# Side-chain variation in a nanobody against a stress responsive alpha-beta barrel domain protein

A largely helical patch that mixes charged and nonpolar side chains poses a double problem: a binder must cover the hydrocarbon while leaving each charge with water or a partner. Here that patch belongs to a stress responsive alpha-beta barrel domain protein from Bacillota, where glutamates and a lysine lie beside an isoleucine, a methionine and prolines.

Target sequence: MIQHIVMFKFKESANGKTKAENLREAKEKMMALKDQIPEIQEMEVHFAAEGAAPTNYDYILVSKFNNMEELAIYQKHPAHVAFGKFVTELREPDGRACMDYVL

Starting nanobody sequence: EVQLVESGGGVVQPGGSLRLSCAASGFAISKNTMYWYRQAAGIERELIASISRRGSPFYVDSVKGRFTISRDNSENTMYLQMNSLRAEDTGLYYCAALIPSKEDGIYDAELYWGQGTLVTVSS

Predicted complex (target, then binder):
Amino acid sequence: MIQHIVMFKFKESANGKTKAENLREAKEKMMALKDQIPEIQEMEVHFAAEGAAPTNYDYILVSKFNNMEELAIYQKHPAHVAFGKFVTELREPDGRACMDYVL
Amino acid sequence: EVQLVESGGGVVQPGGSLRLSCAASGFAISKNTMYWYRQAAGIERELIASISRRGSPFYVDSVKGRFTISRDNSENTMYLQMNSLRAEDTGLYYCAALIPSKEDGIYDAELYWGQGTLVTVSS
Repeated sequence: MIQHIVMFKFKESANGKTKAENLREAKEKMMALKDQIPEIQEMEVHFAAEGAAPTNYDYILVSKFNNMEELAIYQKHPAHVAFGKFVTELREPDGRACMDYVL
Repeated sequence: EVQLVESGGGVVQPGGSLRLSCAASGFAISKNTMYWYRQAAGIERELIASISRRGSPFYVDSVKGRFTISRDNSENTMYLQMNSLRAEDTGLYYCAALIPSKEDGIYDAELYWGQGTLVTVSS
């Protein structure tokens, strides 16, 4: 199994919406991918806790894939590519971190 | 060389049926997730159905209950049975495959498209 972890730092506002509104929309769009992309074995999205350091990331994806081949399929899936374009408008330019590790 | 060739499009009355085929070569459809997309005039291609590497189907809400995706692994061909067709189903229908690769130890995947087959539902 491969654990795929992604974190985003969101802009305070983007696309005419607040950070809180954008976080909710991004979570909804991300979770919808689970129905479309069968390679996703598990997927959770969480927001920063109230009172967390303001310099911390705002959004975390915790997902699992059977192997690196299926993770690559997910990453190139058109629905995921579309999500990536959408979230790029909402996050800070240097506001993405990612780690993949073996379970 | 990966190739996908759609067929079975045509003109049909509302409420009618069509069966689309996607003949694949250069890879095994049994080992890859396969997709049907459609494109109405002036709009981006939209996913309408898929069948996973393990044979599990997915449908978007607008076609669920009316369309059935299937595959025949011995013929390396995917199908889309379209029933209860509506004017809004008019468009170009594409099959697609997302085929994994590995180069220099790095995993990747590439999306391949067919040329499309036209479905017209005339009111």

All structures and outcomes here come from computational prediction, and none from experiment. Residues are numbered sequentially along each chain, without an antibody numbering scheme.

In the starting model, the binder's CDR3 loop lies against the target from Met68 to Pro78. CDR2 meets target Asp35, Gln36 and Pro38 and directs arginines toward Glu69 and Glu70. Each step modifies the running best, initially the starting design, and is compared with it.

## CDR3 and the helix bearing target Ile73

Step 1 makes the change p.Ala109Val, at a CDR3 alanine that rests against target Ile73 and Lys76. Predicted affinity decreases sharply, and the starting design remains the running best. The variant cannot be placed reliably on the target. A likely reason is that a space suited to a methyl group cannot take a branched side chain.

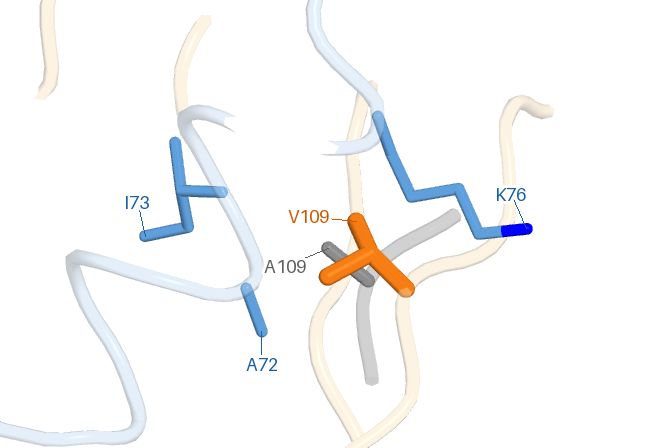
The p.Ala109Val change, with the old side chain in gray, the new one in orange, and target Ala72, Ile73 and Lys76 in blue. The close-ups each come from a single predicted structure, whose polar contacts are dashed; a bond that most other predictions lack is treated as absent in the text.

Step 2 combines p.Arg54His in CDR2 with p.Ala109Asp. The arginine forms a salt bridge with target Glu70, while the alanine touches Ile73 and Lys76. The pair is predicted to be very harmful and is dropped. No dependable binding geometry emerges. Burying a carboxylate beside Ile73 could be costly, but this cannot be separated from the effect of replacing the arginine.

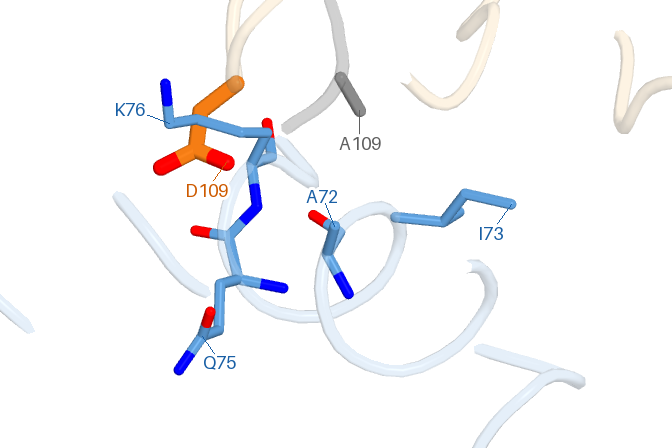
The p.Ala109Asp change, overlaid on the earlier design's pose, with target Ile73, Gln75 and Lys76.

Step 3 introduces p.Leu98Ala, where the CDR3 leucine lies against target Ile73, Lys76 and His77. Computed binding goes down steeply, so leucine stays. The model leaves the variant's position unresolved. Shortening the side chain probably removes nonpolar contact that holds CDR3 against the end of the helix.

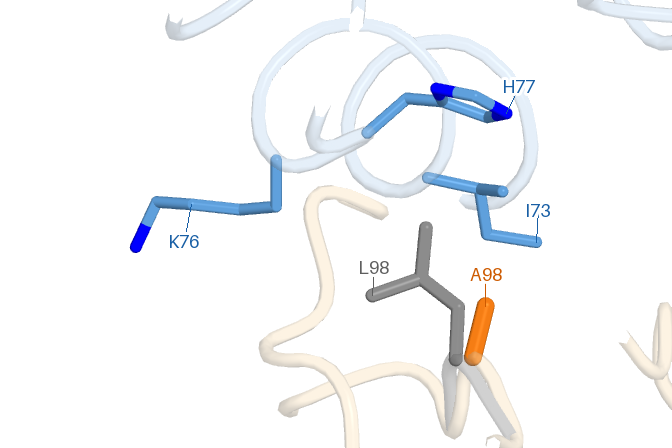
The p.Leu98Ala change, superimposed on the earlier pose, beside target Ile73, Lys76 and His77.

Step 4 replaces the same leucine, with the same target neighbours, through p.Leu98Gln. The modelled interaction gets much weaker, and the running best is unchanged. Again the complex is too uncertain for contacts to be assigned. Glutamine is close to leucine in size, which suggests that a polar amide cannot stand in for branched hydrocarbon here.

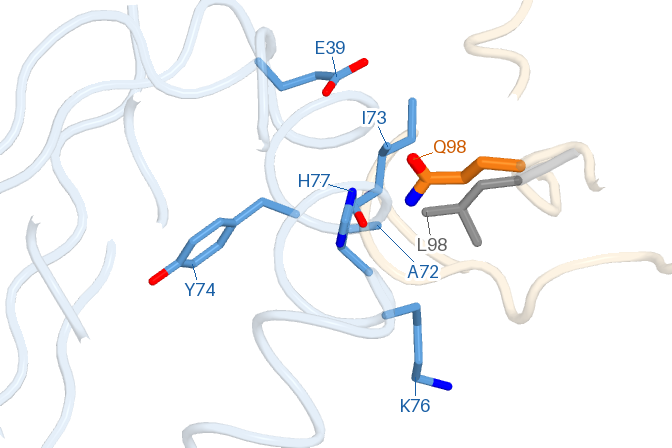
The p.Leu98Gln change, placed on the earlier pose, among target residues including Glu39, Ile73, Lys76 and His77.

In step 5, p.Tyr107Trp alters a CDR3 tyrosine that leans on target Met68 and Glu69. Predicted affinity increases, and the variant becomes the running best. Tryptophan touches the same residues. Its larger ring plausibly covers more of the methionine and of the glutamate's hydrocarbon stem.

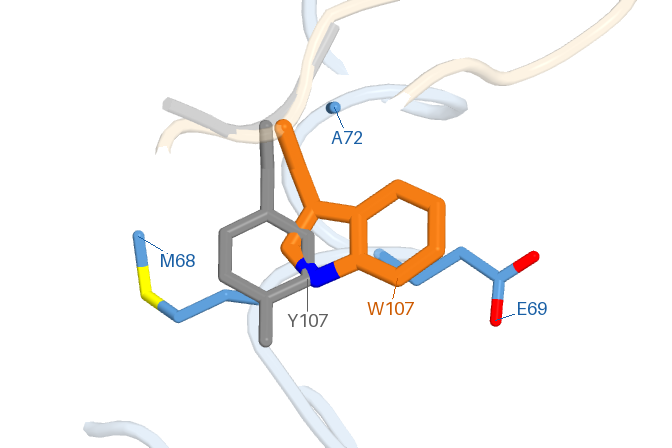
The p.Tyr107Trp change next to target Met68, Glu69 and Ala72.

Step 6 applies p.Leu98Trp to the leucine seated against target Ile73, Lys76 and His77. The change is predicted to be strongly harmful and is not kept. The model finds no convincing arrangement of the two chains. The indole may be too bulky, and together with the alanine and glutamine results this suggests a need for both nonpolar character and a particular size.

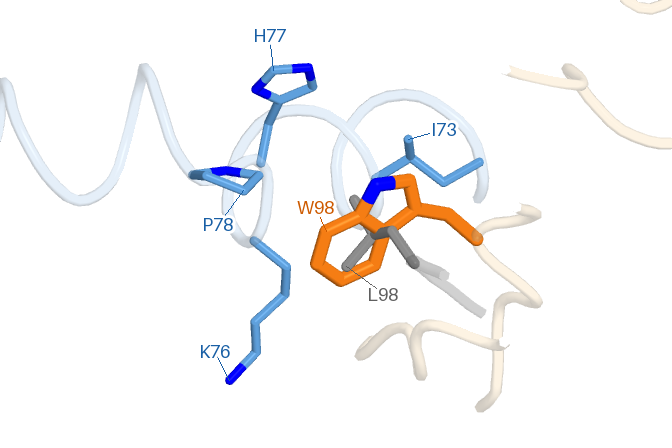
The p.Leu98Trp change with target Ile73, Lys76, His77 and Pro78.

## Packing around target Gln36 and Ile73

Step 7 brings p.Phe58Trp to CDR2, where the phenylalanine of the running best contacts target Gln36. The modelled interaction gets stronger, and the change is carried forward. Trp58 still lies on Gln36, perhaps offering it a broader aromatic face. The gain comes even though binder Arg53 loses its salt bridge to target Glu70 and binder Leu98 loses contact with His77.

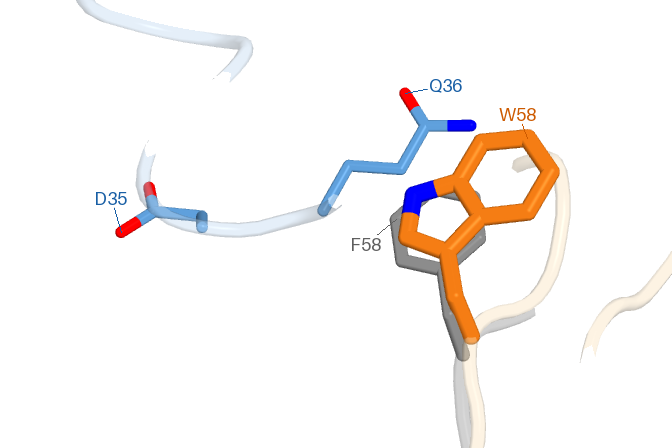
The p.Phe58Trp change beside target Asp35 and Gln36.

Step 8 pairs p.Ile29Val in CDR1 with p.Pro100Val in CDR3. The isoleucine has no consistent contact with the target, whereas the proline meets Glu69 and Ile73. Computed binding goes up, and both changes enter the running best. Val29 stays off the interface, and Val100 keeps only the Ile73 contact, so the contacts do not explain the gain. Altered loop shape is a possibility, but neither change can be credited alone.

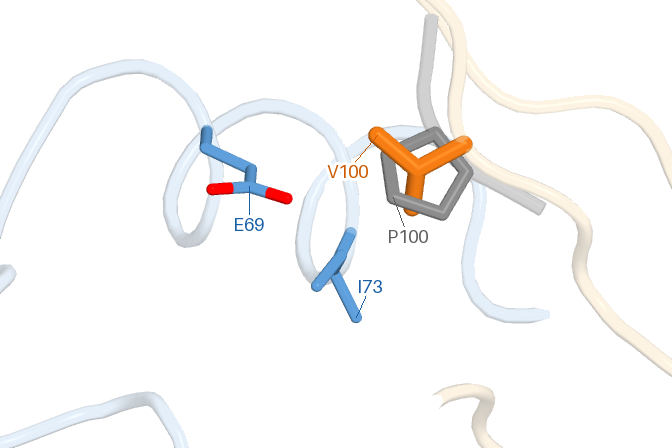
The p.Pro100Val change with target Glu69 and Ile73.

## CDR2 and the target's acidic patch

Step 9 is p.Arg54Lys, at the arginine paired with target Glu70. Predicted affinity is about the same, and the running best keeps arginine. Lysine retains the positive charge but makes no persistent contact with the target. The salt bridge therefore seems to contribute little, as is common for ion pairs exposed to water.

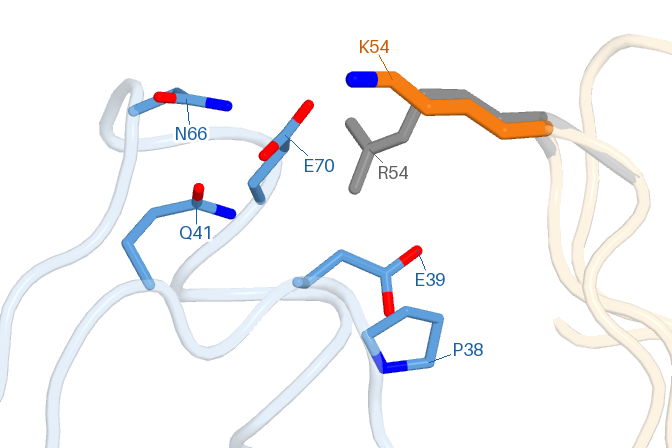
The p.Arg54Lys change near target Pro38, Glu39, Gln41, Asn66 and Glu70.

In step 10, p.Ser56Asn replaces a CDR2 serine that only grazes target Pro38. The change is predicted to be harmless but brings no clear gain, and it is not adopted. Asparagine sits more fully against Pro38. The added contact may be too modest to outweigh the cost of stripping water from an amide.

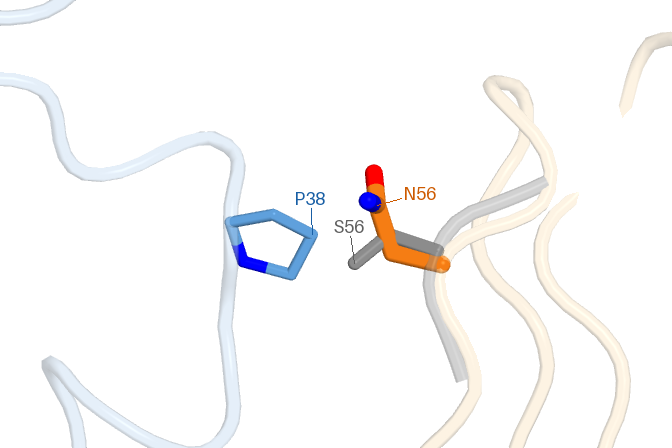
The p.Ser56Asn change beside target Pro38.

Step 11 returns to the binder's partner for target Glu70 with p.Arg54Phe. Computed binding holds roughly level, leaving the running best as it is. The ring settles against target Pro38 and Glu39, while binder Arg53 trades its salt bridge with Glu69 for bridges with Glu39 and Glu70. These contacts may compensate, although the lysine result already suggests that little depends on Arg54.

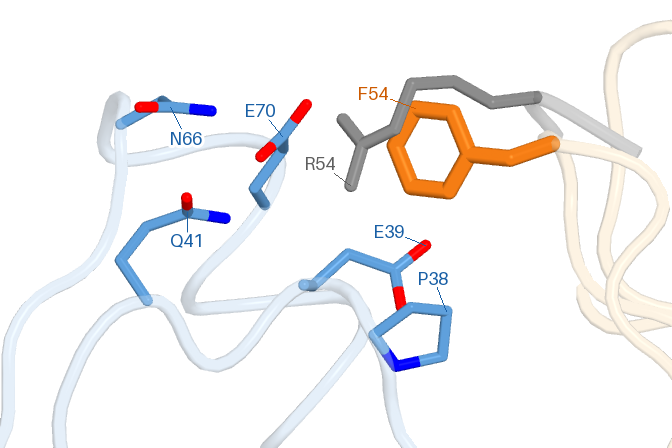
The p.Arg54Phe change among target Pro38, Glu39, Gln41, Asn66 and Glu70.

Step 12 joins p.Ser50Thr with p.Arg53Lys, both in CDR2. The serine has no regular target partner, while the arginine pairs with Glu69 and lies along Ile73. The modelled interaction gets weaker, and neither change is retained. Thr50 brushes target His77, and Lys53 keeps the salt bridge but loses the Ile73 contact. That lost packing may be responsible, though the threonine cannot be excluded.

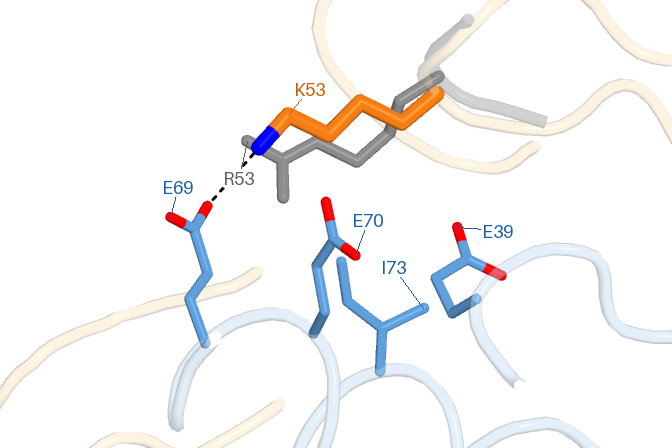
The p.Arg53Lys change with target Glu39, Glu69, Glu70 and Ile73.

## CDR2 and CDR3 in and around the helix contact

Step 13 makes p.Val100Leu, lengthening the CDR3 side chain that touches target Ile73. Predicted affinity hardly moves, and valine is retained. Leucine reaches Glu69 as well as Ile73, and binder Arg53 regains its salt bridge with target Glu70. The position appears to have room for either aliphatic residue, and the additional contacts bring no evident benefit.

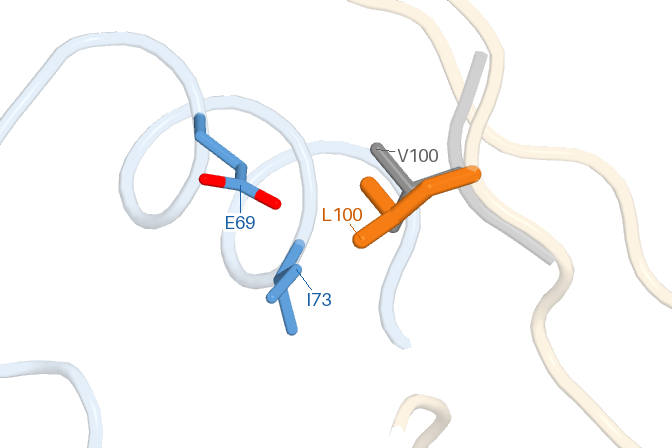
The p.Val100Leu change against target Glu69 and Ile73.

In step 14, p.Pro57Ala replaces a CDR2 proline that makes no lasting contact with the target. The modelled interaction is essentially unchanged, as is the running best. Alanine does not engage the target either. The backbone restraint supplied by proline is apparently dispensable here.

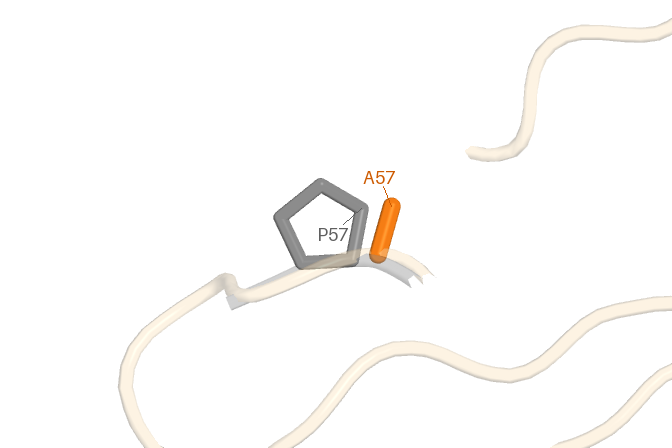
The p.Pro57Ala change, with no target residue near enough to be drawn.

Step 15 applies p.Arg53Asn to the arginine that bridges to target Glu69 and rests on Ile73. Computed binding goes down, so arginine stays. The shorter, neutral asparagine only skims target Glu39 and Ile73. Arginine probably suits this position because it offers both a charge and a long side chain for packing, a reading consistent with the lysine variant in step 12.

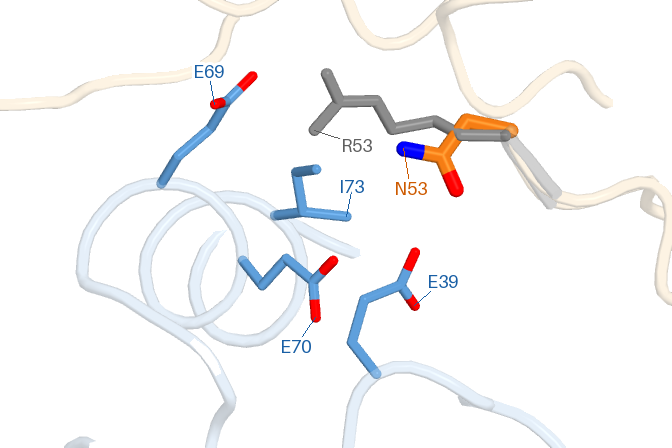
The p.Arg53Asn change near target Glu39, Glu69, Glu70 and Ile73.

Step 16 introduces p.Leu98Asp at the leucine that now contacts target Ile73 and Lys76. Predicted affinity decreases greatly, and the change is discarded. Aspartate makes only glancing contact with target Lys76, His77 and Pro78, with no salt bridge to the lysine. The likely cost is lost nonpolar packing, compounded by a charge that is poorly supplied with water.

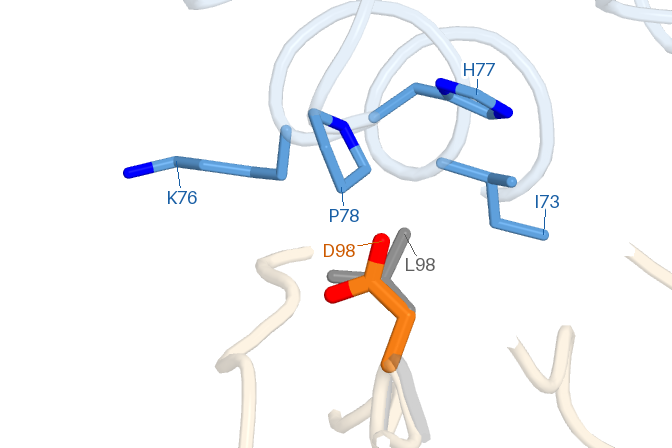
The p.Leu98Asp change beside target Ile73, Lys76, His77 and Pro78.

## The interface as a whole

The overall best design is the one from step 8, which carries p.Ile29Val, p.Phe58Trp, p.Pro100Val and p.Tyr107Trp. Its predicted binding is far stronger than that of the starting design, and its interface is modelled with confidence.

Final nanobody sequence: EVQLVESGGGVVQPGGSLRLSCAASGFAVSKNTMYWYRQAAGIERELIASISRRGSPWYVDSVKGRFTISRDNSENTMYLQMNSLRAEDTGLYYCAALIVSKEDGIWDAELYWGQGTLVTVSS

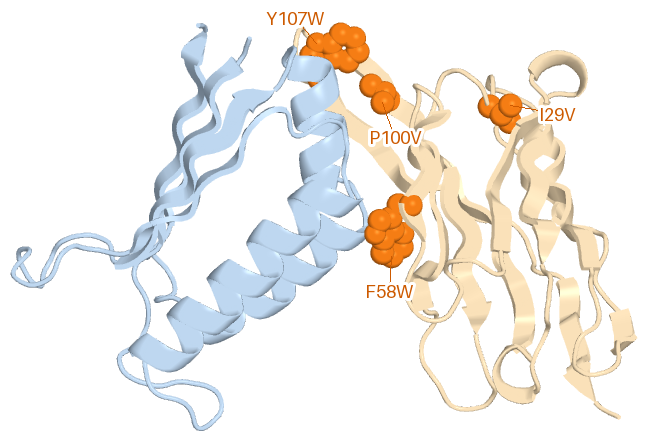
The whole final complex, with the target in pale blue, the binder in pale orange, and side chains that differ from the start as orange spheres.

The predictions favor closely fitted nonpolar side chains against target Ile73 and Lys76: leucine at binder position 98 and a small alanine at 109. They favor tryptophan at 107, over target Met68 and Glu69, and at 58, over Gln36. Binder position 53 does best with arginine, which combines a salt bridge to Glu69 with contact on Ile73. Position 100 accepts valine or leucine, although the gain over proline is seen only together with p.Ile29Val.

Binder positions 54, 56 and 57 tolerate the single changes examined. The salt bridge from binder Asp108 to target Lys76 is present but untested, as are the contacts of binder Tyr35, Tyr37 and Leu111 with target Pro78. The predictions argue against shrinking, enlarging or adding polarity to Leu98, adding bulk at 109, and shortening Arg53. They also caution against counting on an extra contact or salt bridge, which need not raise computed binding at this site.